Substitutions in a nanobody against a cyanobacterial lipocalin-like protein

The target was a lipocalin-like domain-containing protein from Cyanophyceae, possibly a single domain of it: MTQGTEMTDSIVSKDALVGTWKLVEVKSVDNQQKISYPYGENPVGYTIYTQEGYMSSSIIMRNRLGLGLPIQEIFNMAYGGKAKITNLFKYLRATVRYIQAGNKYASYICKYEIRDNKLIYHIEVSLVPDFIGTDLEMAFEISEDTLVITRLYGDNKDNSVIASWQRVS

The starting binder was this nanobody: EVQLVESGGGLVQPGGSLRLSCAASGFVFDIYRMSWVRQAPGKGLEWIGRILITGSAFYNPSLQSLVTISRDNSKNTLYLQMNSLRAEDTATYYCARDKLMYNEMDYWGQGTTVTVSS

Computed backbone of the complex, before any changes:
Amino acid sequence: MTQGTEMTDSIVSKDALVGTWKLVEVKSVDNQQKISYPYGENPVGYTIYTQEGYMSSSIIMRNRLGLGLPIQEIFNMAYGGKAKITNLFKYLRATVRYIQAGNKYASYICKYEIRDNKLIYHIEVSLVPDFIGTDLEMAFEISEDTLVITRLYGDNKDNSVIASWQRVS
Amino acid sequence: EVQLVESGGGLVQPGGSLRLSCAASGFVFDIYRMSWVRQAPGKGLEWIGRILITGSAFYNPSLQSLVTISRDNSKNTLYLQMNSLRAEDTATYYCARDKLMYNEMDYWGQGTTVTVSS
């Protein structure tokens, strides 16, 4: 007979989350207990929680390949400028590299709340458009300057992603 | 294939101390919260405490002054330190793995018996 309601082992107020956190590690553990590192063993990322109930998070894998185009041509791609089609191979290569770079980038902005000792993100901005308007539910722990976030995924929710963060401020 | 094996139980005199160990295998130990639970003879289960992934521990308030839970992730081992033991602390002590994201236990060890007697 174990009762979580008699013990308050995850009392975390919004005040404890507020601030800036630097990513230490992201690992995934599948249903066969095999560890993988979706953003490599030395990822880069920050998560910011505001008092107003917003959070922003960006995570990348180090050493992603650039598109191989001059910066001005990259701006044209982003802002609707017209590029000359004089080297189709370069633009096809850049497109592939863009996709590869994006697959190793996680980015979203959410409203957040704490409900039933879980962290709930209501996604409003996301690199992956299909996530906009969806919710994420995560377990979290704060101990001094360490934040650990655990999320389940997969058809039977038997795979996990565990992200560890260190407080900057 | 998940295995939890408690050890360190035995006979101890009142006022004494004892450290229990729980050796874990078959899973990635350091991503799970872990719990200690005990059952005195003829009584129900009593939750002792939980250690988080961060290493912070939370305890049943009635036992908080008697116990300390720690873990060594490099050895896949959970520990329970018990001090100032009394006759009513006689019980079988179990370690358990908490389900990911939830404060529910999904796997249990077979237990180790502690007897506090003069």

The site lay mostly on the target's strands. The binder's first loop, CDR1, met target K27, V29, Q33, I35 and I162. CDR2 sat against target E141, S143 and V148, while CDR3 reached K118, E137 to A139 and T150 to L152. The binder also touched the target's N-terminal stretch around M7 and D9. Residues are numbered sequentially along each chain, without an antibody numbering scheme.

Nothing was measured in the lab: all structures and outcomes here were computed predictions. Each round altered the working design, meaning the best one up to that point, and was compared with it.

Round 1. S56D, in CDR2, came out behind in the prediction. The serine had made a hydrogen bond to target S143. Aspartate added a charge and removed a hydrogen-bond donor, which may have spoiled that pairing, but the variant could not be placed reliably on the target. S56 stayed.

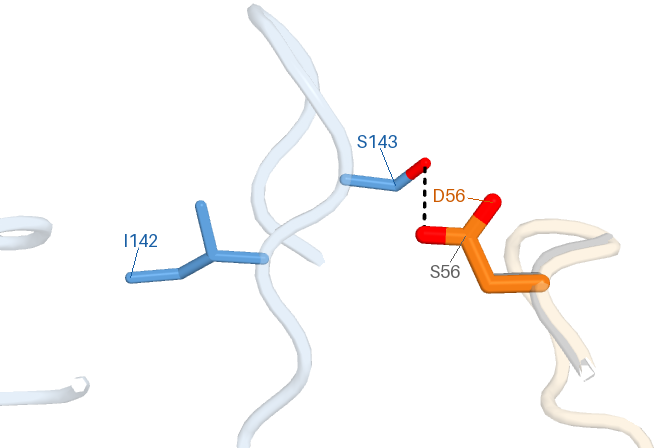
S56D near target I142 and S143, with the old side chain in gray, the new one in orange and target residues in blue. Throughout, dashed lines are the polar contacts of just the one model drawn; only those that persist from model to model count as bonds in the text.

Round 2. V28T, in CDR1, scored far below the working design. The valine had nestled among target V29, Q33 and I35, with a backbone hydrogen bond to Q33. Threonine has nearly the same shape but swaps a methyl for a hydroxyl, probably a poor match for this largely greasy patch. No dependable pose emerged to confirm that, and valine was kept.

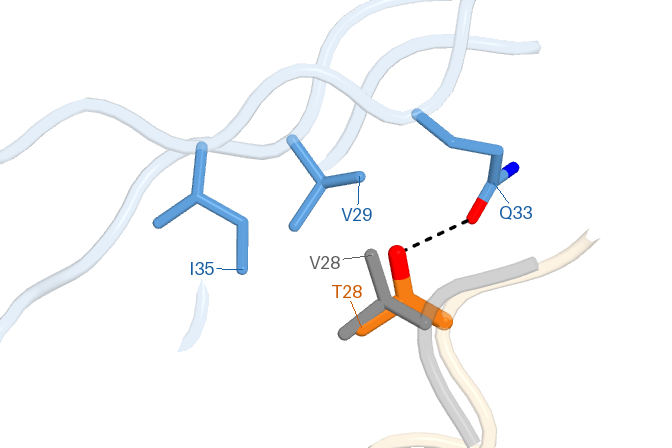
V28T beside target V29, Q33 and I35.

Round 3. With R33K, in CDR1, the design fell behind in the prediction. Arginine had lain against target E141 and formed a salt bridge with it. Lysine preserved the charge, so arginine's longer reach or broad, flat tip may have mattered, though the variant's placement was uncertain. R33 remained.

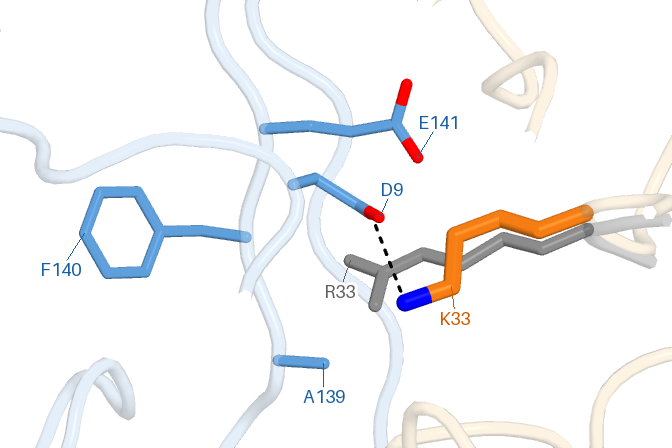
R33K with target D9, A139, F140 and E141.

Round 4. Y102M, in CDR3, scored about level with the working design and was not adopted. Tyrosine had only grazed target K118, and methionine found no lasting contact, suggesting that the ring contributed little.

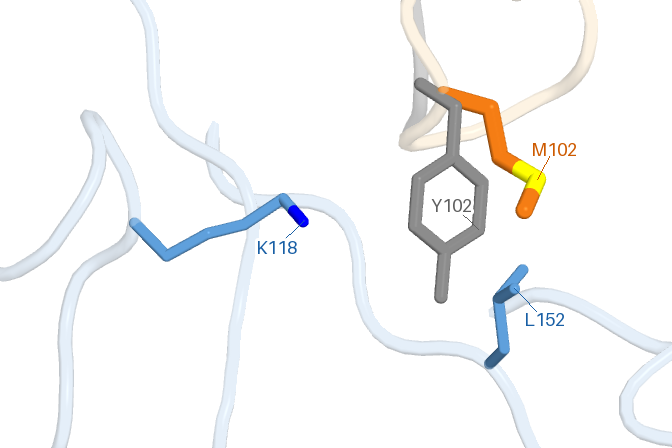
Y102M near target K118 and L152.

Round 5. F58K, in CDR2, came out ahead in the prediction and entered the working design. Phenylalanine had rested against target D9, whereas lysine only brushed D9 and S10. Binder T54 also stopped leaning on target E141. A positive side chain may have suited the acidic D9 better than an aromatic ring did, but no salt bridge to the lysine appeared, and the contacts alone did not explain the gain.

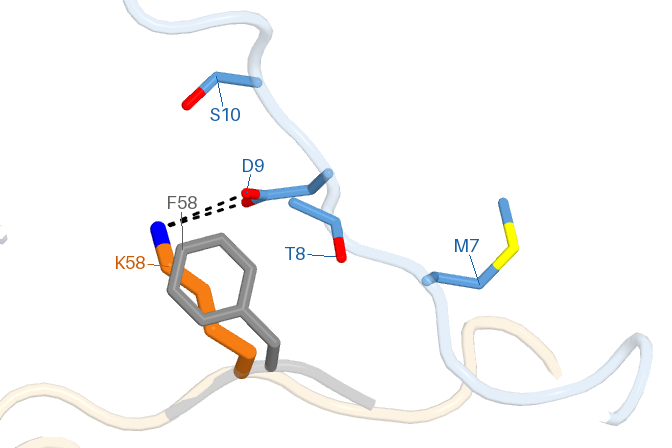
F58K alongside target M7, T8, D9 and S10.

Round 6. G26S, in CDR1, left the prediction essentially unchanged, so glycine stayed. Both residues made only glancing contact with target Q33, as might be expected at the rim of an interface.

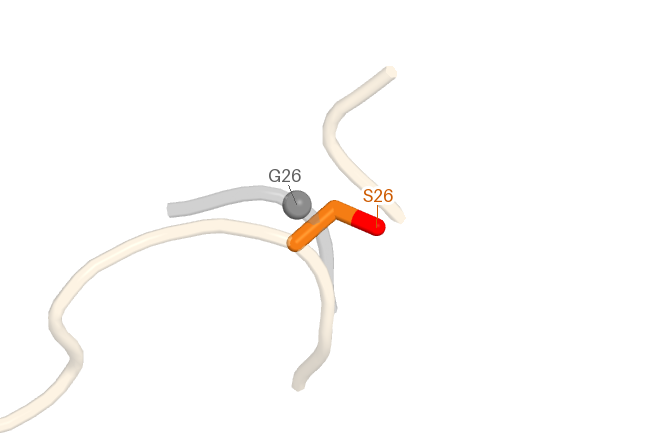
G26S, with no target residue close enough to be drawn.

Round 7. T54P, in CDR2, scored below the working design and was dropped. Threonine had touched target S143 and V148 and made a backbone hydrogen bond to E141. Proline spread across E141, S143, T146 and V148, but the hydrogen bond disappeared. Proline has no backbone NH to donate, and the wider contact apparently did not make up for the lost bond.

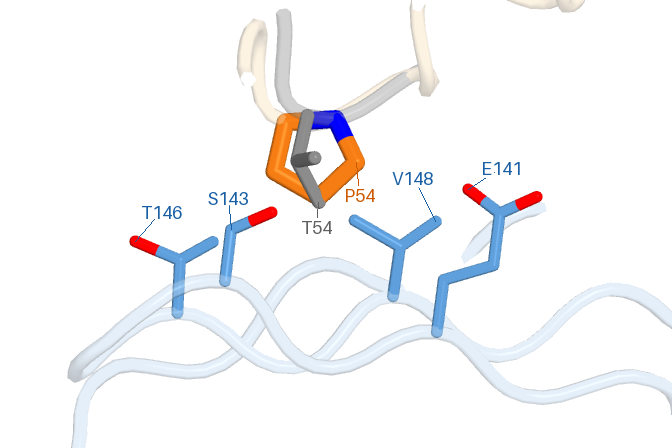
T54P among target E141, S143, T146 and V148.

Round 8. I53K, next door in CDR2, came out far behind in the prediction. Isoleucine had pressed against target E141 and V148, with its own backbone hydrogen bond to E141. The lysine variant had no trustworthy pose, but putting a charge against the nonpolar V148 was a plausible cost. I53 was retained.

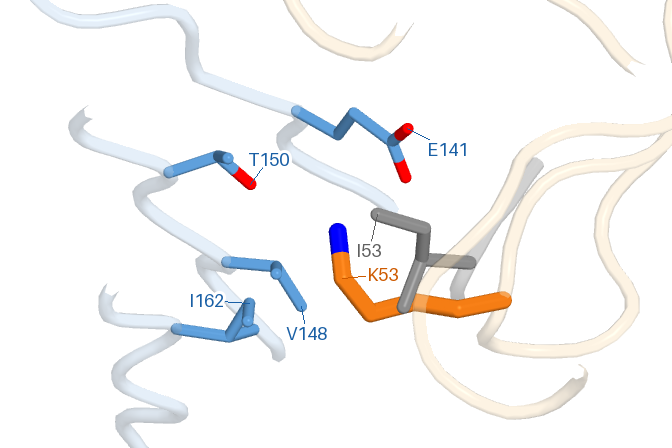
I53K laid onto the earlier design's pose, with target E141, V148, T150 and I162.

Round 9. T54I scored above the working design and was carried forward with F58K. Isoleucine kept the backbone hydrogen bond to target E141 and the contacts with S143 and V148, and it also settled against E141 and I142. Branched like threonine but larger and nonpolar, it seemed to fill the space better while preserving the bond that proline had lost. The gain came even though binder S56 lost its hydrogen bond to target S143.

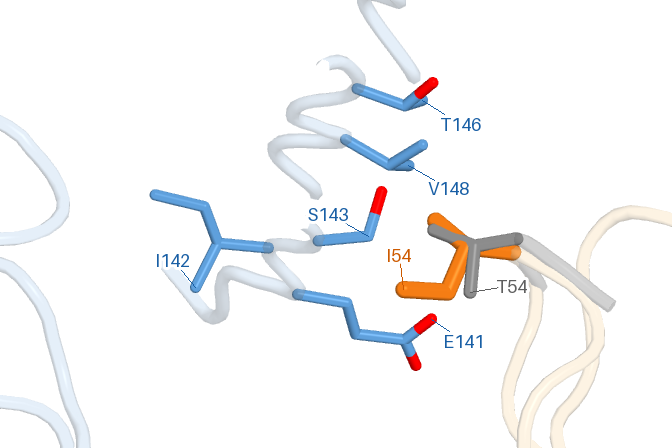
T54I with target E141, I142, S143, T146 and V148.

Round 10. I31R, in CDR1, put the design far behind in the prediction. Isoleucine had covered target V29 and I162. Arginine kept I162 and gained a salt bridge to target E25, but it left V29 and lay against the similarly charged K27. Binder I53 also lost target V148, and binder M101 lost target T150 and R151. Repulsion and poorer packing probably outweighed the new salt bridge, and I31 stayed.

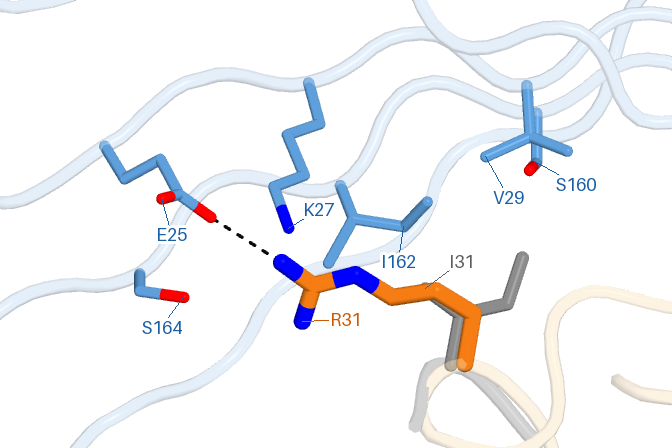
I31R amid target E25, K27, V29 and I162.

Round 11. L100Q+Y102D, both in CDR3, came out ahead in the prediction, and the pair joined the working design. Leucine had contacted target L152. Glutamine held that contact, reached T150 and used its amide to hydrogen-bond with S160. Position 102 stayed peripheral, with tyrosine skimming target L152 beforehand and aspartate skimming K118 afterward. Binder M101 gave up target T150 and R151. The new hydrogen bond may have helped, as may an acid near K118, but neither substitution was tried alone, so the credit could not be divided.

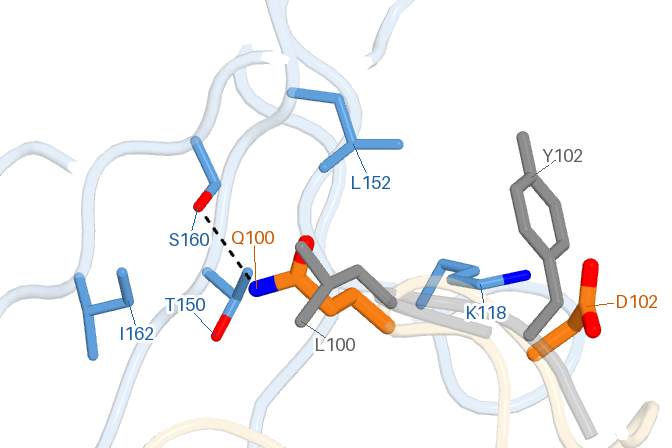
L100Q+Y102D with target K118, T150, L152, S160 and I162.

Round 12. V28T, retried on the updated working design, again scored far below it and was discarded. This time its contacts could be read. Threonine kept target V29 and the backbone hydrogen bond to Q33, and even added another hydrogen bond to Q33. However, valine's snug fit against Q33 and I35 was gone, as was the hydrogen bond from binder Y32 to target Q33. Nonpolar contact appeared to be worth more here than a hydroxyl.

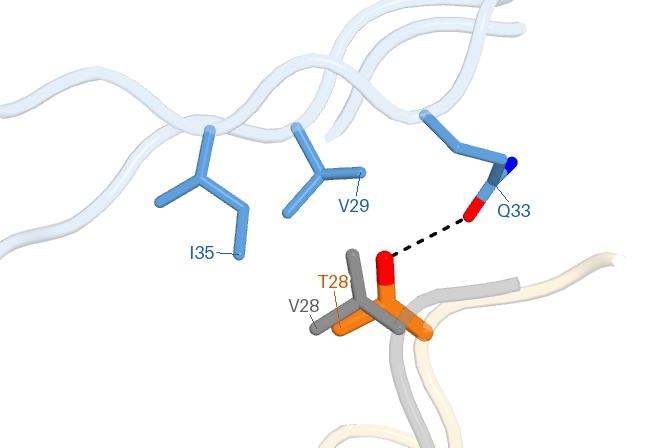
V28T in the updated design, beside target V29, Q33 and I35.

Round 13. With I54R, the design came out far behind in the prediction. Arginine preserved the backbone hydrogen bond to target E141 and the contact with V148, but lost isoleucine's fit against E141 and I142. Binder R33 parted from E141, salt bridge included, and binder Y32 lost its hydrogen bond to target Q33. A long, charged side chain here seemed to unsettle the wider interface, despite the acid nearby. I54 was kept.

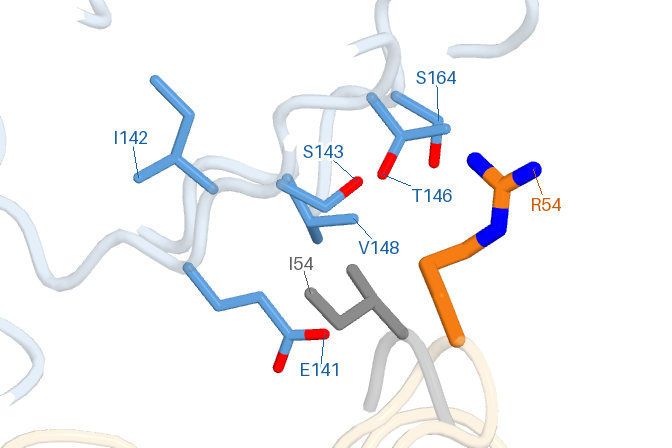
I54R near target E141, I142, S143 and V148.

Round 14. V28L+I31W, both in CDR1, scored far below the working design and was set aside. Between them, valine and isoleucine had covered target V29, Q33, I35 and I162. Their replacements were still hydrophobic but larger, so crowding was a reasonable guess. Without a reliable pose or separate tests, neither could be singled out.

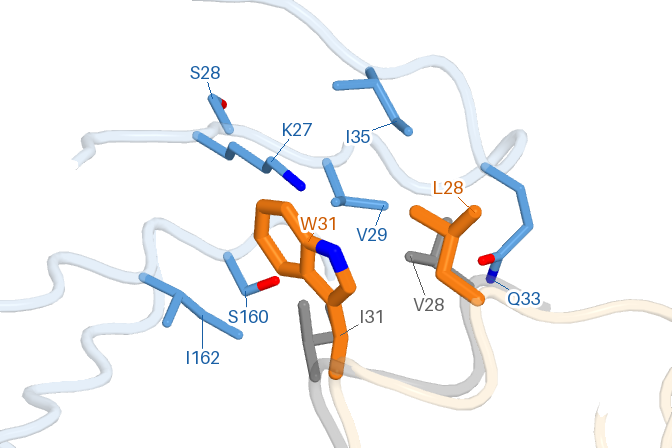
V28L+I31W with target K27, V29, Q33, I35 and I162.

Round 15. I53Y, in CDR2, landed far behind in the prediction and was not kept. Isoleucine had fitted against target E141 and V148 and bonded to E141 through the backbone, whereas the tyrosine variant could not be positioned with confidence. Together with I53K, this suggested a space suited to a compact aliphatic side chain.

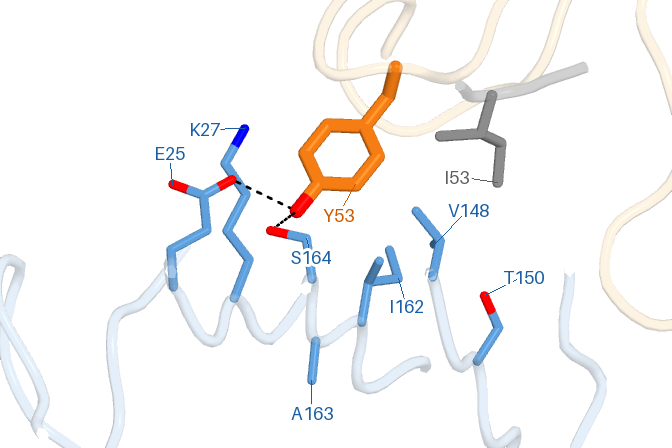
I53Y near target K27, V148, T150 and I162.

The best design overall carried F58K+T54I+L100Q+Y102D: EVQLVESGGGLVQPGGSLRLSCAASGFVFDIYRMSWVRQAPGKGLEWIGRILIIGSAKYNPSLQSLVTISRDNSKNTLYLQMNSLRAEDTATYYCARDKQMDNEMDYWGQGTTVTVSS

It scored far above the starting nanobody, and its interface was predicted with confidence. In that model, binder R50 formed a salt bridge with target D9, while the initial contacts of binder W47 and P61 with target M7 no longer featured.

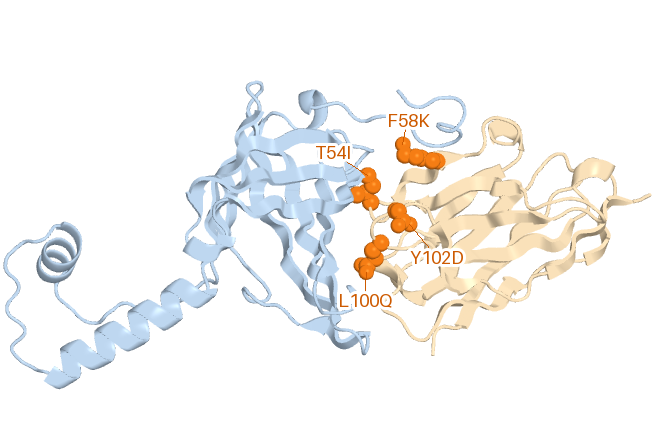
The whole final complex, with the target in pale blue, the binder in pale orange and the side chains that differ from the start as orange spheres.

Against this target, the predictions favored branched, nonpolar side chains at binder positions 28, 31, 53 and 54. V28 and I31 covered the target's V29, I35 and I162 patch, while I53 and I54 lay over target V148 and made backbone hydrogen bonds to E141. Arginine was preferred to lysine at binder position 33, opposite E141, and lysine to phenylalanine at 58, near D9. In CDR3, Q100 and D102 were favored as a pair, with the glutamine bonding to target S160. Binder M101, spanning target K118, E137 to A139 and L152, and binder D30, paired with target K27, also carried the interface but were never varied.

The predictions disfavored a hydroxyl at binder position 28, an acid at 56, proline at 54, positive charges at 31, 53 or 54, and extra bulk at 53 or at 28 and 31 together. At the nonpolar positions, they favored keeping a close hydrophobic fit over trading it for a new hydrogen bond or salt bridge.